# Mutating a minibinder against malonyl-[acyl-carrier protein] O-methyltransferase

The target was malonyl-[acyl-carrier protein] O-methyltransferase from Bacteroidales.

Target sequence: MEKQQIAAGFARARKTYDREARVQHQAAAEMLRLLRDYASPDDLADGALLEVGCGTGIYSRLLQQAFHPQEMWLNDLCTEMQQSLNDLLSLPDVHFLPGDAETLPVPPRTRVITSCSTLQWFTSPRQFFVRCSEVLPPAGILAFSTFGPSNLQEIRALTGNGLSYFTPDELAAMFPPDLKLLHASEEIATLTFPTPADVLRHLKQTGVTGTEKRIWTRTRLQHFTDNYIRLFAQDDGKVPLTYHPIYIVTRKVEHSS

Starting binder sequence: MDEKRVSDLLIEVVLILRRMGVRITPEILKEIKEEIKKRIREGKDDDDIVLEAISEIIELVRS

Predicted complex (target, then binder):
Amino acid sequence: MEKQQIAAGFARARKTYDREARVQHQAAAEMLRLLRDYASPDDLADGALLEVGCGTGIYSRLLQQAFHPQEMWLNDLCTEMQQSLNDLLSLPDVHFLPGDAETLPVPPRTRVITSCSTLQWFTSPRQFFVRCSEVLPPAGILAFSTFGPSNLQEIRALTGNGLSYFTPDELAAMFPPDLKLLHASEEIATLTFPTPADVLRHLKQTGVTGTEKRIWTRTRLQHFTDNYIRLFAQDDGKVPLTYHPIYIVTRKVEHSS
Amino acid sequence: MDEKRVSDLLIEVVLILRRMGVRITPEILKEIKEEIKKRIREGKDDDDIVLEAISEIIELVRS
């Protein structure tokens, strides 16, 4: 491999990787910032925090540092994620909760249910909100980030996935009366990449494989690449990737039952 | 079979597919795991396994 090809691949990998790390941390940091506007460590000194869809723990670590909850439950459908959480799970009151958040019982005494970049997967977010309303105590918080209709539209066209992405207004209409909307915001950002392989590299998490040294010569990606280019290539031959994060905070209010 | 290697690859595939907008169900997790194990048995390296598993799952979801 020639030095110029190696250097170009390395520079592309580093730039793509920095964007993904920044996007993930920015979303987690923004969700935390918003949650801290409405909840404090005192609210969790005698209660539990449930994180839905914890992944490898980016948001989880921010939550632990900010709140030090009496009890913390880290949920993910993928049981193997707990291997990425050993630092947190070594703490005596932090637990991993494997399974589908749409059907799992919420742990006792949960005062905060929070999630970053997860609810877009739910079959019925409305039913989930009803369950949160039923289990949260007065002044309890449901706070989450999700993605709206424009998110990853390029990738979604290739997957053929008919996911039910919702606008902030559509999400707000799903909240039962006992969940008062405190905050709703959204952003739309379009990134541009030289190739579809660079889009995939961008979507990888920090530290997963050191992909910046890899050479994109695999024929197995030809179908993905050809379709991405066919559907989305811009006049300069580059390809786009669209992000549409949505941020929501609600509070359980006491109504006449 | 190296359980840690399978788990590391599964995590990577799941995270990428989630970012690509692919719904991960228990059935899809099972399929990902099987695709990874198959390619380990074929002696493929981790990069090939990840990308090939992603490609197979995308095709499965589109059907």

All structures and effects on binding described here came from computational prediction, not from laboratory measurement.

## Trial 1: R19H and M20R

Carrying R19H and M20R, the binder was predicted to bind about as before, so the starting design remained the baseline. In helix 1, H19 replaced a salt bridge to target E20 with hydrogen bonds to target E20 and Y243. Binder position 20 left the hydrophobic target residues I155, L200 and F224 for L203 and Q205. The pose shifted, and binder E12 lost its salt bridge to target K204. Gains and losses may have roughly cancelled.

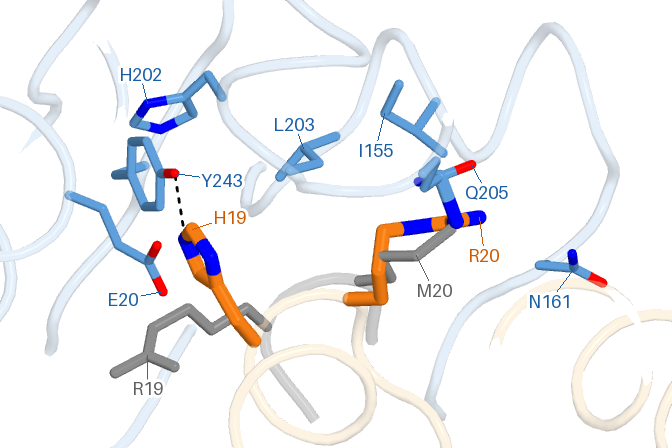
R19H and M20R near target E20, L203, Q205 and Y243, with old side chains in gray, new ones in orange and target residues in blue. Here and below, any dashes link polar atoms that lie close in one sampled model; the discussion ignores those that don't recur across predictions.

## Trial 2: L10S and V14H

For the variant with L10S and V14H, predicted binding deteriorated. In the baseline, these helix 1 residues had rested against target C78, E80 and M81. Polar side chains plausibly suited that partly hydrophobic patch less well, but the variant could not be placed reliably, and neither mutation could be blamed alone.

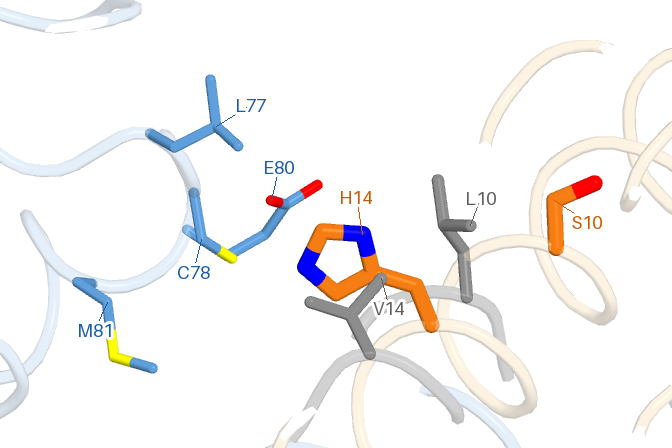
L10S and V14H with target L77, C78, E80 and M81.

## Trial 3: I11L

I11L was expected to make the binder looser than the baseline. Binder I11, in helix 1, had lain against target E80 and M81. Leucine has the same size but branches differently, so shape may have mattered here, although there was no dependable pose to confirm it.

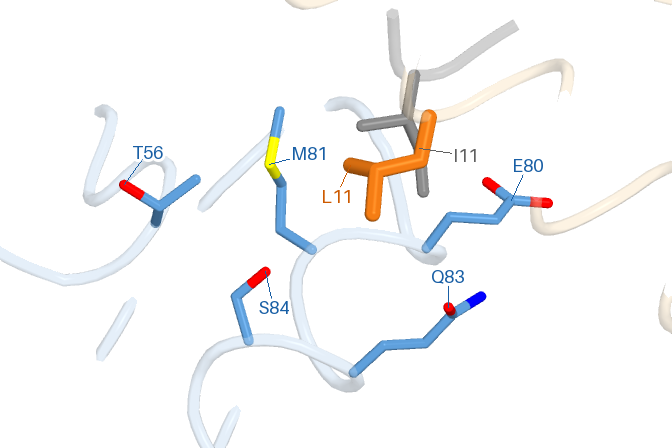
I11L with target T56, E80, M81, Q83 and S84.

## Trial 4: D47K

With D47K, the modelled binder bound the target less readily. Binder D47, in helix 3, had formed a salt bridge with target R214. The variant's placement was uncertain, but reversing the charge could have turned an attraction into a repulsion.

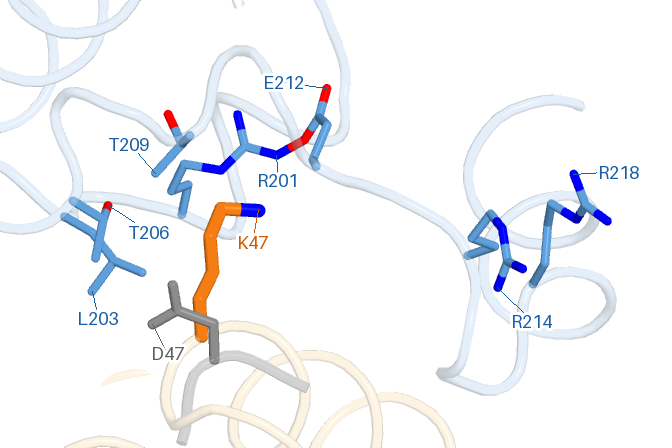
D47K with target R201, E212, R214 and R218.

## Trial 5: L10M

For the L10M variant, computed binding improved, and it became the baseline. Binder M10 kept contact with target E80, while binder V14 took over the contact with target C78. The flexible, still hydrophobic methionine may have let helix 1 settle more comfortably, even though binder R19 lost its salt bridge to target E20.

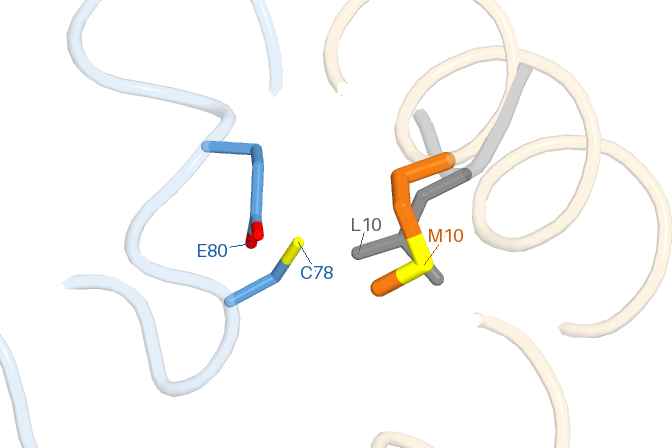
L10M beside target C78 and E80.

## Trial 6: R18N

R18N gave a far looser binder in the prediction. From helix 1, R18 had formed a salt bridge with target D76 and leaned on target W121. No trustworthy pose emerged for the variant, but a short, neutral asparagine presumably lacked both the charge and the reach for this site.

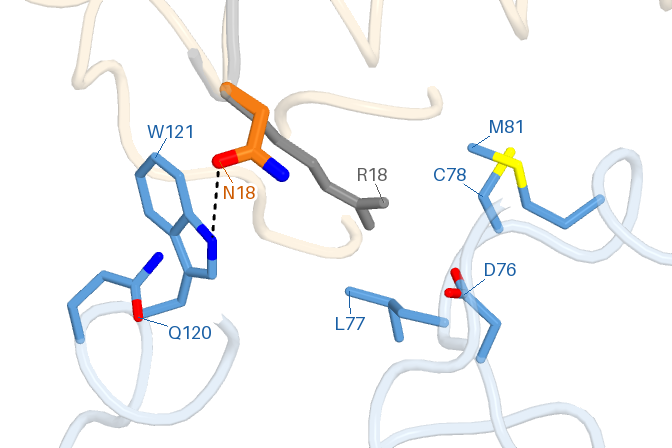
R18N with target D76, Q120 and W121.

## Trial 7: R19L and T25F

Bearing R19L and T25F, the binder was predicted to bind less readily. Binder L19 still touched target L203 but could not make arginine's hydrogen bond to that residue's backbone. In the loop after helix 1, F25 only grazed target L77 and T123, and the pose shifted. The lost hydrogen bond or a poorly buried aromatic ring could each have contributed.

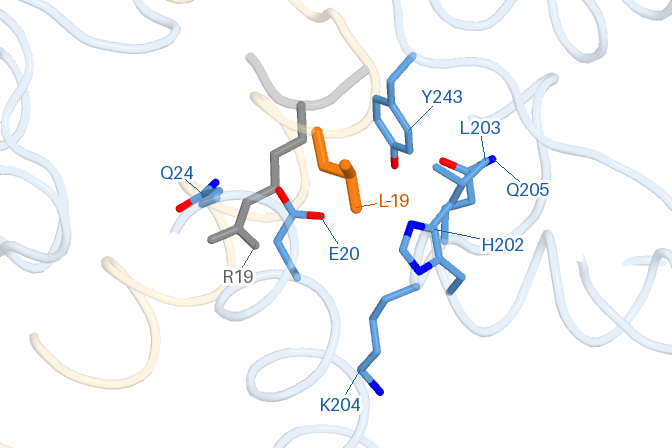
R19L with target E20, H202, L203 and Q205.

## Trial 8: R19D and R23Y

For the variant with R19D and R23Y, modelled binding weakened. Binder D19 stayed against target L203 without the backbone hydrogen bond. In the loop, Y23 preserved contact with target W121 and L163 but lost arginine's hydrogen bonds to target T123 and the W121 backbone. Packing alone seemed insufficient, though the two mutations' effects could not be separated.

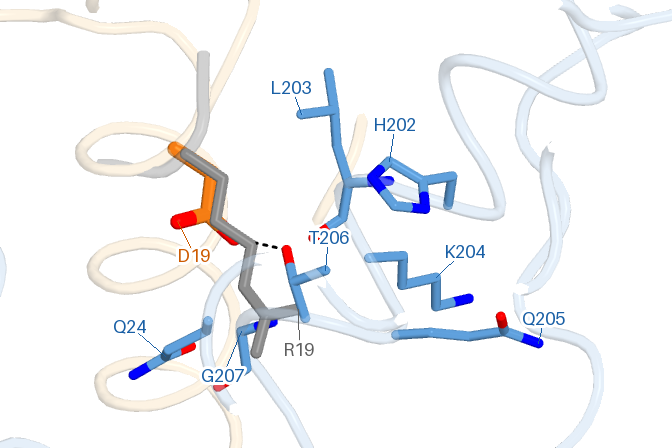
R19D with target Q24, L203, K204 and Q205.

## Trial 9: K33R

K33R left the binder neither clearly tighter nor looser in the prediction, and it was not kept. Both side chains reached from helix 2 to form a salt bridge with target E80, suggesting that either positive residue could serve.

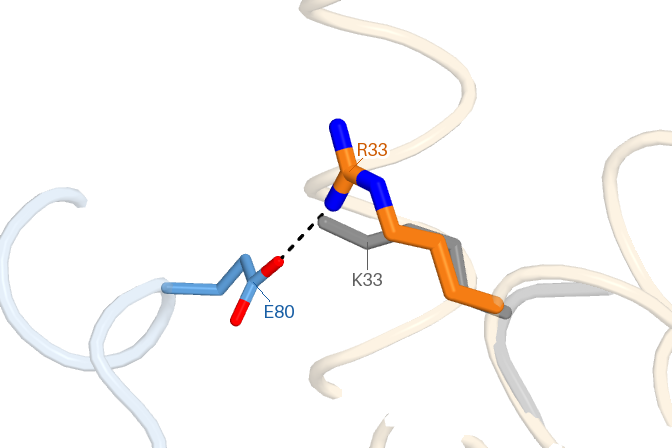
K33R beside target E80.

## Trial 10: P26I and D47E

With P26I and D47E, the binder was expected to bind more readily, and both mutations entered the baseline. In helix 2, I26 sat against target L77 as proline had. Binder D47 had by then paired with target K204, whereas E47 merely brushed target E212. Elsewhere, binder R19 regained its salt bridge to target E20. That bridge or a better hydrophobic fit at position 26 may have helped, but neither mutation was tested alone.

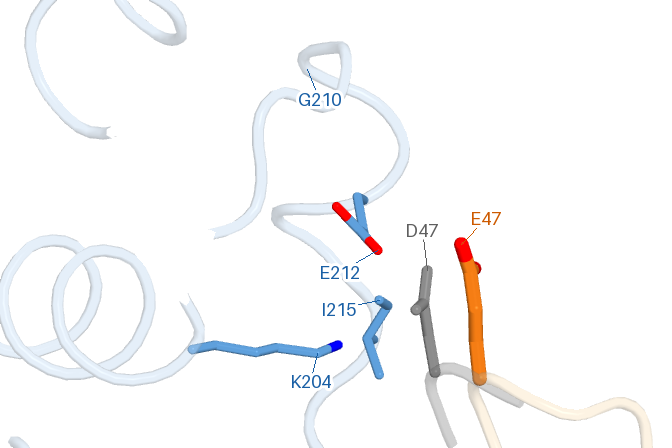
D47E with target K204, G210, E212 and I215.

## Trial 11: I24L

For the I24L variant, predicted binding deteriorated. This binder loop residue made only glancing contact with target L77 before and after, so the contacts did not explain the loss.

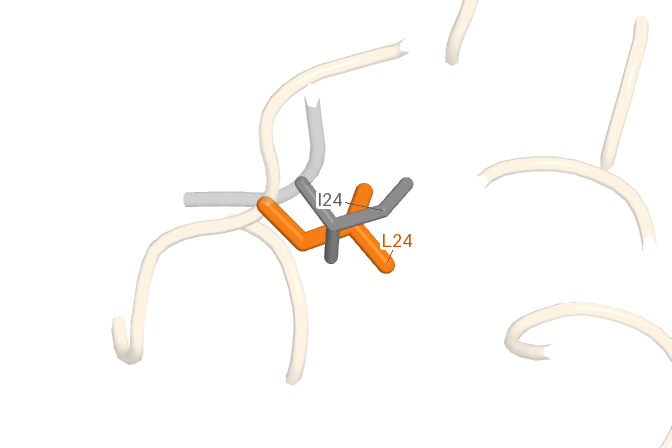
I24L, with no target residue close enough to be drawn.

## Trial 12: L15M, I16T and R62N

Together, L15M, I16T and R62N made the modelled binder tighter, and all three were carried forward. In helix 1, M15 still met target T56 and M81, and T16 still met target K204. In helix 3, N62 remained at the fringe of target T159. Binder R19 stopped packing against target L203. These largely unchanged contacts revealed neither the reason for the gain nor the mutation responsible.

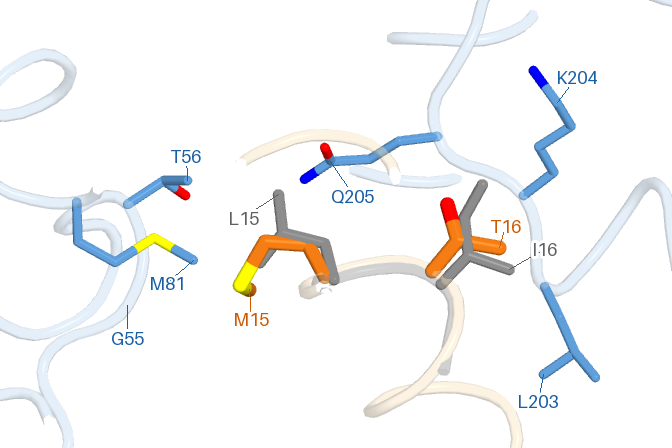
L15M and I16T with target T56, M81, K204 and Q205.

## Trial 13: L51A

Carrying L51A, the binder was predicted to bind more readily and became the baseline. In helix 3, L51 had pressed against target K204, R214 and I215, while alanine scarcely reached R214. Binder E12 also lost its salt bridge to target K204. Because the gain came despite these losses, leucine may have been crowding this stretch of the target.

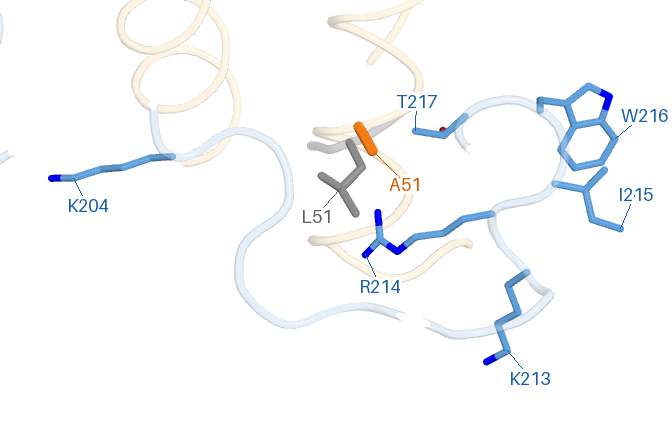
L51A with target K204, R214, I215 and W216.

## Trial 14: R18E and E56A

For the variant with R18E and E56A, computed binding deteriorated sharply. The binder adopted a different pose, in which E18 formed hydrogen bonds to target Y17 and H25 in place of arginine's contacts with target D76 and W121. Position 56, in helix 3, had no consistent target contact in either form. Charge reversal opposite D76 was the likelier cause, given the large loss with R18N alone, although an effect of E56A could not be excluded.

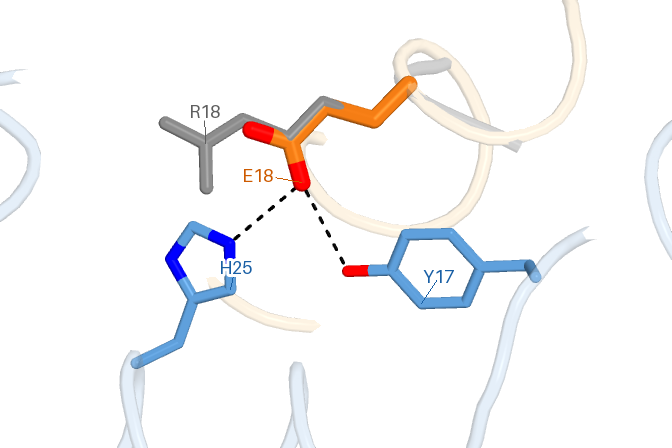
R18E with target Y17 and H25, shown with the old binder laid onto the new pose.

## Trial 15: R19N

R19N was predicted to make the binder tighter than the baseline, and it was kept. Binder N19 gave up the salt bridge to target E20, retained the hydrogen bond to the backbone of target L203 and settled against that residue. Along helix 1, D8 gained contact with target V208, and E12 reached target G207 and recovered its bridge to target K204, while M15 parted from target T56. A shorter hydrogen-bond donor may have let the helix sit closer to this target loop.

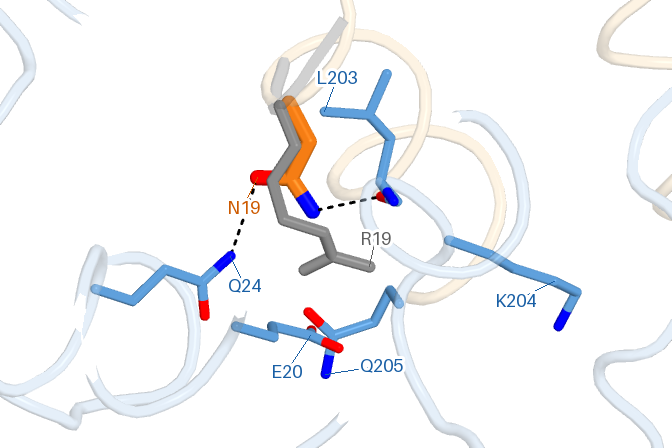
R19N with target E20, L203, K204 and Q205.

## The final design and what the predictions favored

The best design carried L10M, L15M, I16T, R19N, P26I, D47E, L51A and R62N, and its predicted binding was far better than that of the starting design.

Final binder sequence: MDEKRVSDLMIEVVMTLRNMGVRITIEILKEIKEEIKKRIREGKDDEDIVAEAISEIIELVNS

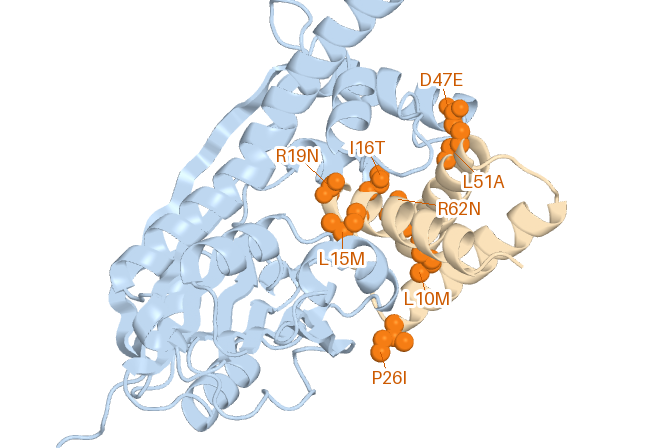
The whole final complex, with the target in pale blue, the binder in pale orange and side chains that differ from the start as orange spheres.

The predictions most strongly favored arginine at binder position 18, paired with target D76 and resting on W121. Nearby, they favored hydrophobic side chains at binder positions 10, 11, 14 and 15, covering the target surface around C78, E80 and M81. Methionine was preferred to leucine at 10, and isoleucine to leucine at 11. Binder I26 and L29 extended this cover to target L77.

Among the polar contacts, binder position 19 did best with asparagine bonded to the backbone of target L203, and position 33 accepted lysine or arginine opposite target E80. Binder R23 supplied hydrogen bonds to target W121 and T123, though its value was never isolated. On helix 3, a small residue was favored at 51, which in the final model joined binder M20, I54 and I58 around target W216.

The changes to avoid, on these predictions, were replacing binder R18, making positions 10 and 14 polar together, putting lysine at 47 near the target's basic residues, swapping isoleucine for leucine at 11 or 24 and, less certainly, giving up the hydrogen bonds at 19 and 23.